Client: Which surface of the target does the binder cover? The target is the bacterial large ribosomal subunit protein uL6, and the binder is an 84-residue minibinder.
Target: MSKLARKPIQLPNNVKFSYENNIVKVEGPKGSLQLEVKMAKYVEITTENNLVFVKRKEESKEGRMYQGLYYALIKNMVIGVSEGYKKVLEIVGVGYQASLQGSDKLVLKLGFSHPVIFDIPKGITITLDQKGQQITVSGIDKYLVGETAAKIRSIKPPEPYKGTGIKYKDEHIIRKPGKAAIVGAAGGGKK
Starting design: EEDGEDFFDELIDVFEELLEKEEGFGIEELDALMELMEKIAKAESSDEVEDVLEEAEEKYEDDPNFRKYIKILQEALQKAEERQ

Folding the sequences together gives this model.
Amino acid sequence: MSKLARKPIQLPNNVKFSYENNIVKVEGPKGSLQLEVKMAKYVEITTENNLVFVKRKEESKEGRMYQGLYYALIKNMVIGVSEGYKKVLEIVGVGYQASLQGSDKLVLKLGFSHPVIFDIPKGITITLDQKGQQITVSGIDKYLVGETAAKIRSIKPPEPYKGTGIKYKDEHIIRKPGKAAIVGAAGGGKK
Amino acid sequence: EEDGEDFFDELIDVFEELLEKEEGFGIEELDALMELMEKIAKAESSDEVEDVLEEAEEKYEDDPNFRKYIKILQEALQKAEERQ
Repeated sequence: MSKLARKPIQLPNNVKFSYENNIVKVEGPKGSLQLEVKMAKYVEITTENNLVFVKRKEESKEGRMYQGLYYALIKNMVIGVSEGYKKVLEIVGVGYQASLQGSDKLVLKLGFSHPVIFDIPKGITITLDQKGQQITVSGIDKYLVGETAAKIRSIKPPEPYKGTGIKYKDEHIIRKPGKAAIVGAAGGGKK
Repeated sequence: EEDGEDFFDELIDVFEELLEKEEGFGIEELDALMELMEKIAKAESSDEVEDVLEEAEEKYEDDPNFRKYIKILQEALQKAEERQ
């Protein structure tokens, strides 16, 4: 039995939830999101007081899978419209920095021949620290925030020896280990 | 012989954790994961689930973040099989 069948989603007092015509709508202080429940034949979504229940309509593999999917998606929507999501990126490297051009463009000086201009998606707010070394990507849509942060990082991912580039703030750079990649026996570099 | 519900429960738990906890998880990865989990739900055995996961590795070979998620699912399947 899926553990998810027993966990309701708690709605904060400032979040409104509706489910009509297979569309979940969630509204909170930071904005609104909606989700089409395309596999509504597998799930029943109900509210009781400030709790949202995602139950399966059938006892099947698909029923369990879609119950878990829509539970997680709705929970993320509730968090997004109430608290929001953010990802913090760091720019590492001498002379590297970010700046903003209006509210719709992020300009990155990353040691290339020209600055890189990144178009900021609708629904995303980017803020910078005073030095332009920390990039905060914010929004209510968890997946848009994550995608935007990943795209920015991909412009110049951390280099494996010096660690220069754009990294997530909490990312530990996996350096290319000379010995660790070939150590497999006897724990000792024996030959 | 029959795959118990245990390995599906493990995969569902991992799937929910990926959706809730993984940072950098974007719209394209969500769509890919939804398609992958639909195929897993239709699979009739753990061998079929392994095949589905291998096909996804090939389909998304140019997406290292999504390949990470596939590997996490493969590890969960292996752990579930080791308990039996």

Consultant: It covers mainly two helical stretches of the target, K61 to N76 and K142 to E147, with K87, Y168 and the loop residues L4 and R6 at the edges. This surface mixes a greasy strip (M65, L69, A72, L73, Y143) with many positive charges (K61, R64, K75, K87, K142). The binder answers with two helices. On helix 1, F8, I12, F15 and L19 meet the greasy strip while E5 and D9 pair with the target's R64. On helix 2, I27, L30, M34 and M37 add more greasy contact, and the loop between the helices reaches K87. Structures and rankings alike are computed here, and no experiment has tested them.

Client: Trial 1 combines L30Y and I40T, both on binder helix 2. What happens?

Consultant: The pair ranks far lower, so the working design stays as it is. L30 packs against the target's L73 and Y143, while I40 has no steady target contact. With both mutations the model no longer places the binder confidently, so there are no new contacts to read. Tyrosine is bulkier than leucine and may not fit at 30, but the trial cannot separate that from the effect of I40T.

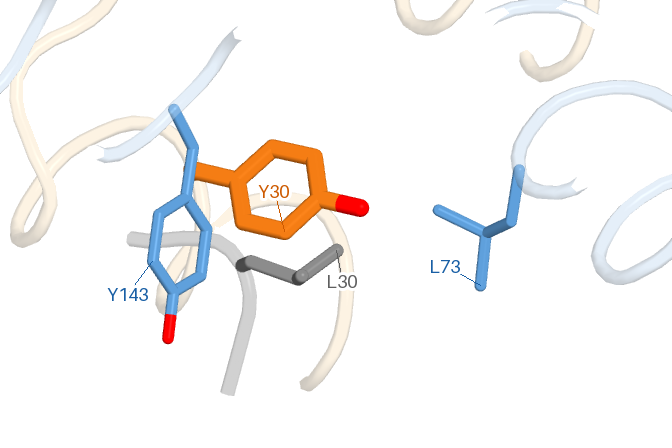
L30Y beside the target's L73 and Y143, with the old side chain in gray, the new one in orange and the target's residues in blue. Here and below, any dashes link polar atoms that lie close in one sampled model; the text counts only contacts that most of the models share.

Client: Trial 2 is G24N, in the loop between helices 1 and 2. What does a side chain do there?

Consultant: It ranks higher, and N24 joins the working design. G24 only grazes the target's K87, G146, A150 and Y168. N24 hydrogen-bonds to K87 and packs against Y168. Elsewhere, E38 gains packing on M65 and L30 loses its contact with Y143. The likely reason is that asparagine brings a polar side chain where glycine has none.

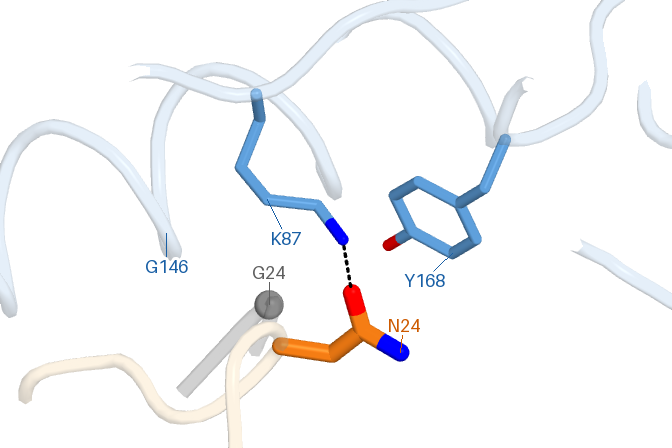
G24N beside the target's K87, G146 and Y168.

Client: Trial 3 is L19A, on helix 1. How much does the size of that side chain matter?

Consultant: It ranks far lower, and L19 stays. The leucine packs on the target's L69 and A72, and its backbone hydrogen-bonds to N76 and K142. With alanine, the predicted placement is no longer confident. Alanine is probably too small to fill the greasy spot that leucine occupies.

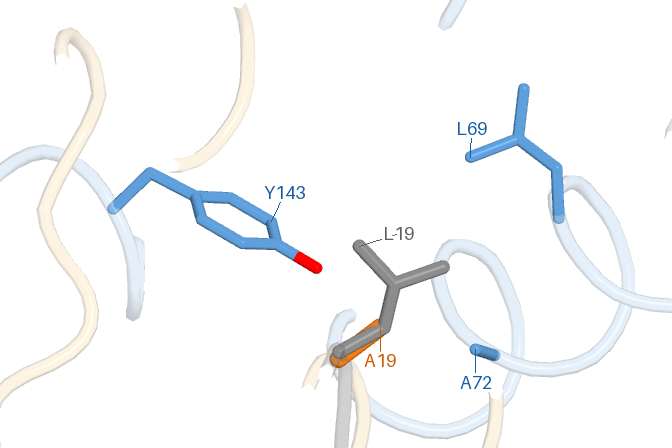
L19A beside the target's L69, A72 and Y143.

Client: Trial 4 is E23K, which reverses a charge in the loop. The target has both K87 and D170 nearby. Which one matters more?

Consultant: Neither wins clearly: the mutation ranks level with the working design and is not kept. E23 forms a salt bridge with K87 but also sits close to D170, which carries the same negative charge. K23 gives up the salt bridge and only grazes K87. Losing an attraction and a repulsion together may roughly cancel out.

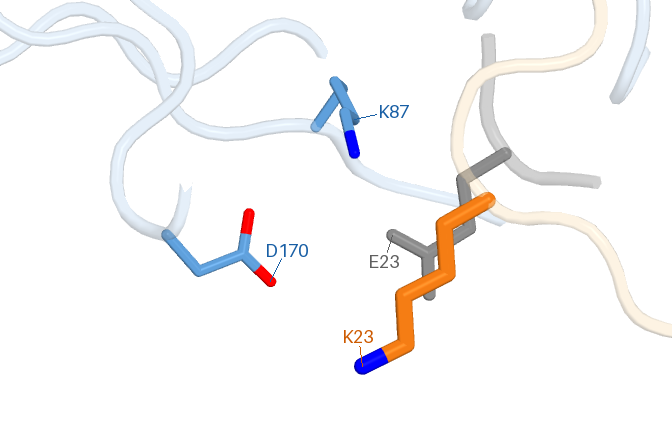
E23K beside the target's K87 and D170.

Client: Trial 5 pairs F8L with E20D, both on helix 1. Do these milder swaps hold the contacts?

Consultant: Only in part, and the pair ranks lower, so neither is carried forward. F8 packs on the target's K61 and R64, whereas L8 reaches only K61. D20 keeps the salt bridge with K75 and the backbone bond to K142, and adds packing on L4. Nearby, L19 loses its backbone bonds to N76 and K142, and I12 loses M65, although E5 gains a salt bridge with K61 and L30 regains Y143. The smaller, non-aromatic side chain at 8 may contribute, but the two mutations are not separated.

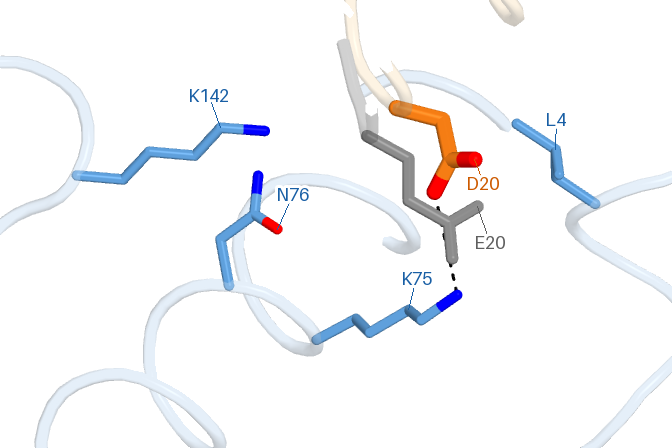
E20D beside the target's L4, K75, N76 and K142.

Client: Trial 6 joins E16Q on helix 1 with A41V on helix 2. One removes a charge and the other adds bulk. What follows?

Consultant: Together they rank higher, and both enter the working design. Q16 keeps E16's packing on the target's G68 and adds L4. A41 touches only K61, while V41 packs on K61, E62 and M65. In exchange, I12 and M34 lose their contacts with M65. Valine's extra bulk plausibly explains the wider contact at 41, though the gain in rank belongs to the pair.

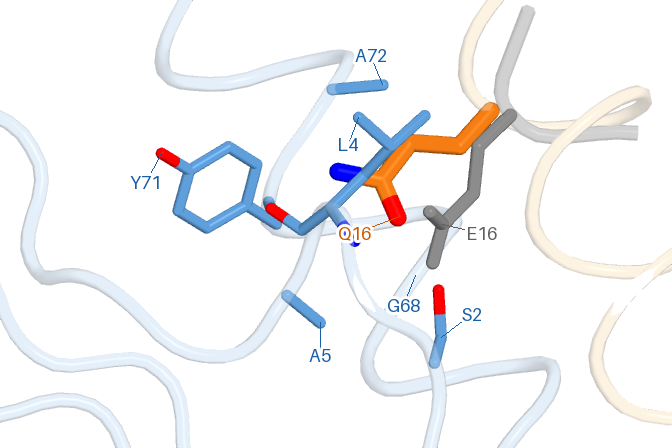
E16Q beside the target's S2, L4, A5, G68, Y71 and A72.

Client: Trial 7 is I27Y, at the start of helix 2. Does an aromatic ring suit that spot?

Consultant: It ranks higher, and Y27 is kept. I27 packs on the target's Y143 and E147. Y27 holds both, adds packing on D141 and L144, and forms a hydrogen bond to D141. This mutation is tested alone, so the predicted gain is its own. Tyrosine probably suits the spot because it offers both a broad ring and a polar hydroxyl.

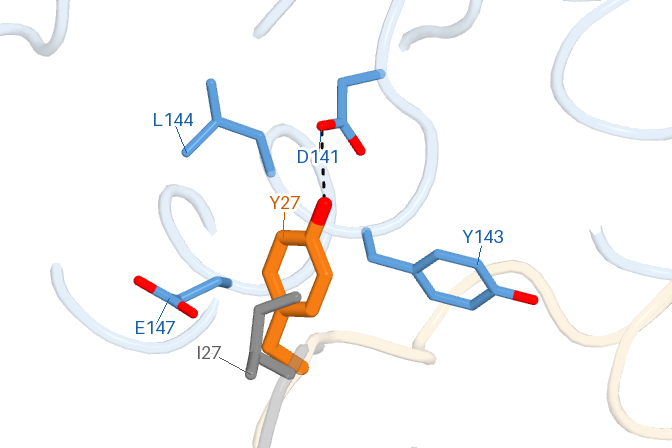
I27Y beside the target's D141, Y143, L144 and E147.

Client: Trial 8 pairs L19V on helix 1 with F25M in the loop. Are these side chains still large enough?

Consultant: It seems so: the pair ranks higher, and both are carried forward. V19 still packs on the target's L69 and A72 and adds L73. Its backbone keeps the bonds to N76 and Y143 but loses the one to K142. M25 stays on Y143, as F25 does. E20 also gains packing on K75 and a backbone bond to N76. Valine apparently keeps enough greasy bulk at 19 where alanine does not, but credit for the rise is shared with F25M.

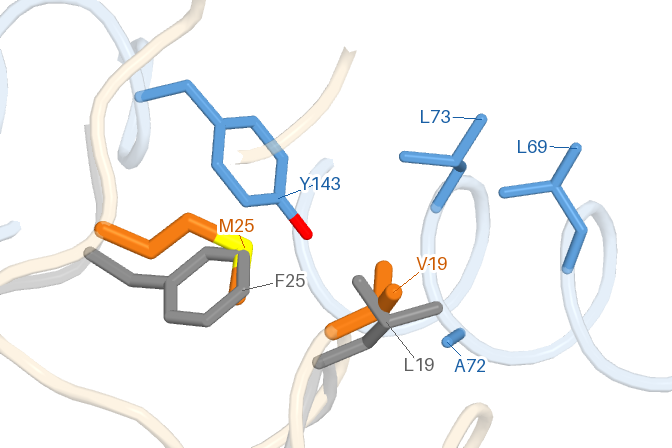
L19V and F25M beside the target's L69, A72, L73 and Y143.

Client: Trial 9 is D13L, on helix 1. It trades a charge for a greasy side chain. Does the target care?

Consultant: Hardly: it ranks about even, and D13 stays. D13 packs on the target's L4 and forms a salt bridge with R6. L13 makes only loose contact with K3 and L4. A salt bridge exposed to water often contributes little, which may be why its loss goes unpunished.

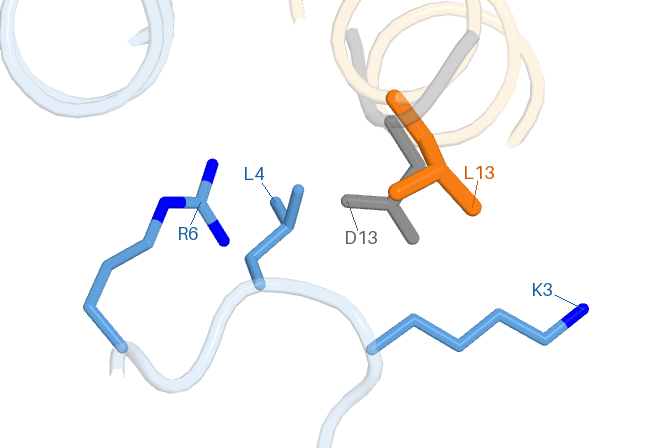
D13L beside the target's K3, L4 and R6.

Client: Trial 10 returns to the loop with E23P. What does an uncharged, rigid residue do?

Consultant: Very little to the ranking, which is on a par with the working design, so E23 remains. P23 loses the salt bridge with the target's K87 and also the like charge near D170, and it only brushes K87 and K142. As with E23K, the loss and the relief may offset each other.

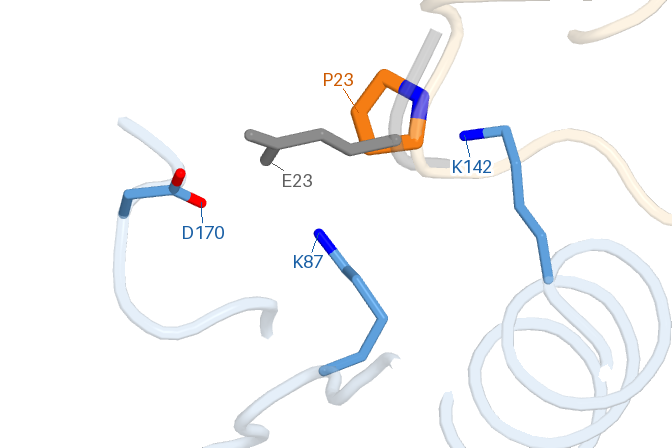
E23P beside the target's K87, K142 and D170.

Client: Trial 11 combines I12A and K21N on helix 1. Is the bulk at 12 needed?

Consultant: Apparently not much. The pair ranks about the same and is not adopted. I12 packs on the target's R64 and M65, and A12 keeps only R64. Residue 21 merely grazes K142 before and after. E5 loses its salt bridge with R64 and V41 its backbone bond to K61, but D13 now pairs with R64, F8 packs on it, and E28 gains a backbone bond to E147. Those gains may compensate for the losses.

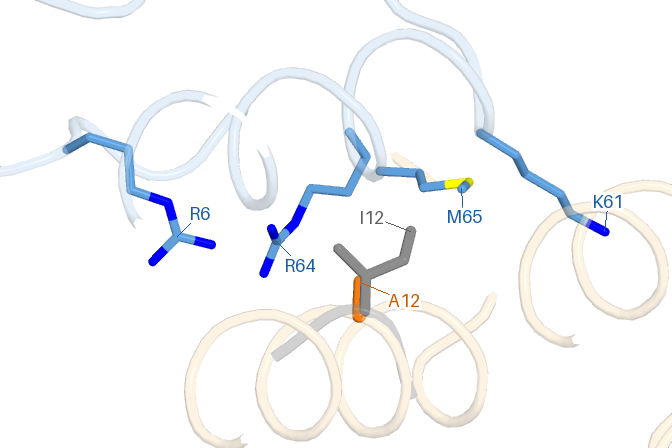
I12A beside the target's R6, K61, R64 and M65.

Client: Trial 12 is I12S, so the same position gets a small polar residue. Any different?

Consultant: No real difference: it ranks level, and I12 stays. S12 also keeps the target's R64 and loses M65. E5 and V41 lose the same bonds as in the previous trial, while F8 and D9 now pack on R64. Neighboring contacts with R64 may again make up for the smaller side chain.

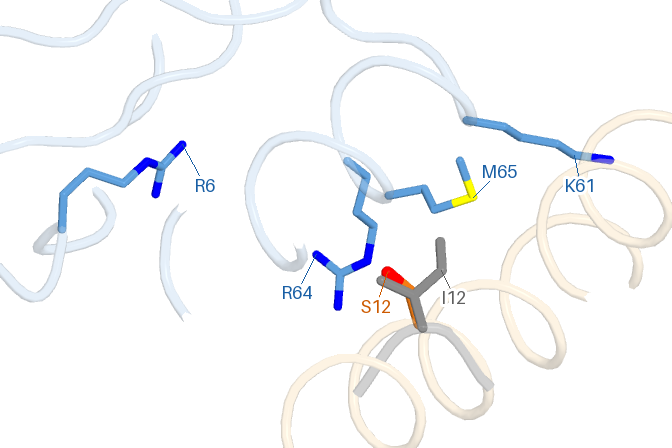
I12S beside the target's R6, K61, R64 and M65.

Client: Trial 13 is F7W, on helix 1. Can a larger aromatic ring find a partner?

Consultant: Not a firm one. It ranks about equal, and F7 is retained. F7 has no steady target contact, and W7 only skims the target's K61. F8 gains R64 and E28 a backbone bond to E147, while I12 loses R64 and V41 its backbone bond to K61. With so little contact at 7, a small effect is unsurprising.

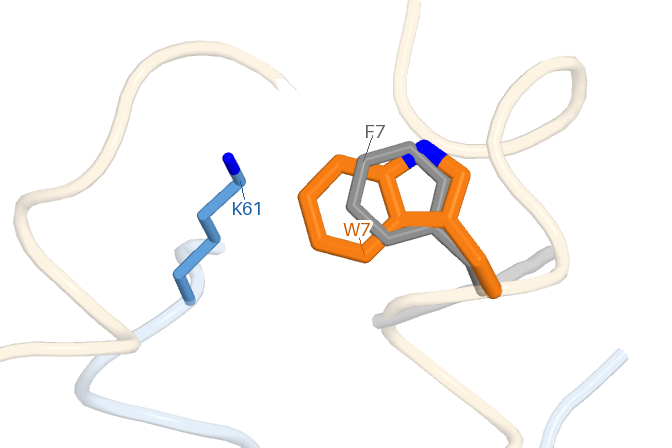
F7W beside the target's K61.

Client: Trial 14 is E5Y, near the start of helix 1. What replaces the charge?

Consultant: A different contact, with no clear shift in rank, so E5 stays. E5 forms a salt bridge with the target's R64, whereas Y5 packs on K3. One contact may simply stand in for the other.

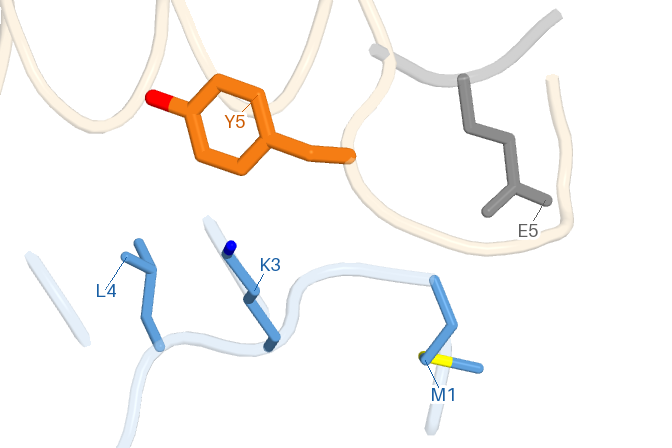
E5Y near the target's M1, K3 and L4, with the old binder laid onto the new pose.

Client: Trial 15 pairs K68R and I70V on helix 4. Do they reach the target?

Consultant: They do not, and the ranking is essentially unchanged, so neither is adopted. Neither position has a steady target contact before or after. Both swaps also preserve the side chain's character, charged at 68 and greasy at 70, which fits the flat result.

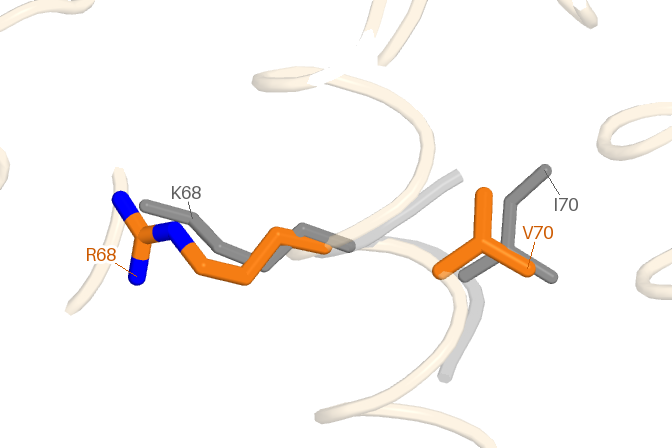
K68R and I70V on the binder, with no target residue close enough to be drawn.

Client: Trial 16 joins E22L in the loop with M37Y on helix 2. What do they do?

Consultant: They rank far lower together, and neither is kept. L22 retains E22's backbone bond to the target's K142. Y37 keeps M37's packing on M65 and even adds L69. Meanwhile F15 loses L69, and E20 loses its backbone bond to N76. These modest changes do not explain so large a drop, and the trial does not show which mutation is responsible.

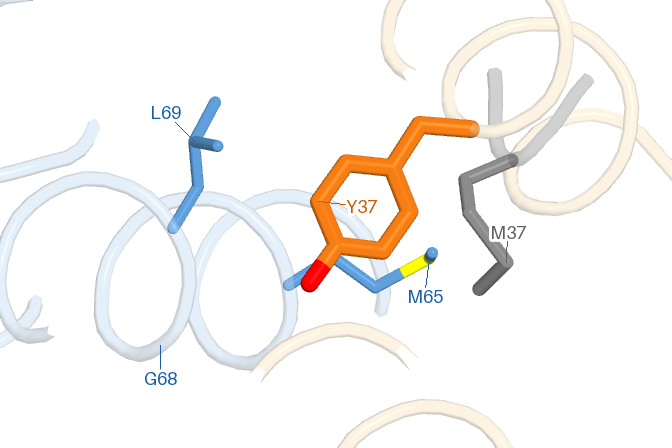
M37Y beside the target's M65, G68 and L69.

Client: Which design comes out on top?

Consultant: The working design from trial 8 is the overall best. It carries E16Q, L19V, G24N, F25M, I27Y and A41V, and it ranks far higher than the start, with a confidently predicted interface.
Final design: EEDGEDFFDELIDVFQELVEKEENMGYEELDALMELMEKIVKAESSDEVEDVLEEAEEKYEDDPNFRKYIKILQEALQKAEERQ

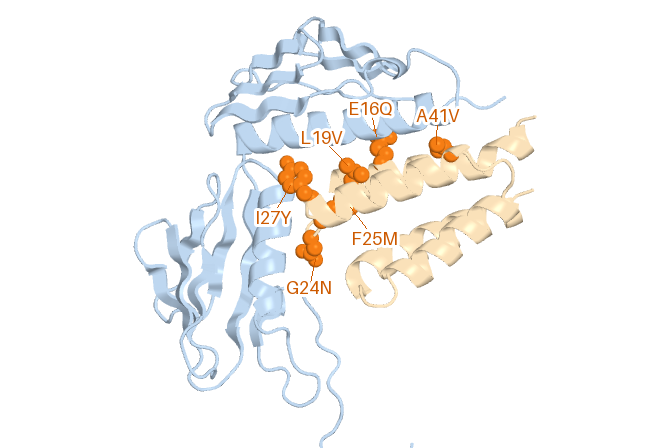
The whole final complex, with the target in pale blue, the binder in pale orange and the side chains that differ from the start as orange spheres.

Client: So what does this target want from a binder?

Consultant: The predictions favor a greasy core with polar contacts around it. Position 19 needs a mid-sized greasy side chain against the target's L69 and A72: leucine and valine serve, and alanine is to be avoided. Position 27 favors tyrosine, which reaches D141, Y143 and L144, and 24 favors asparagine, near K87 and Y168. Valine at 41, glutamine at 16 and methionine at 25 look favorable, but each arrives with a partner, so their separate worth is open.

The acids at 5, 13 and 23 suit the target's positive charges, yet each can be replaced alone without a clear predicted cost. Position 12 likewise tolerates alanine or serine. Phenylalanine at 8, leucine at 30 and methionine at 37 are safer kept, though the evidence against changing them comes only from paired mutations. The same caution covers I40T, E20D and E22L.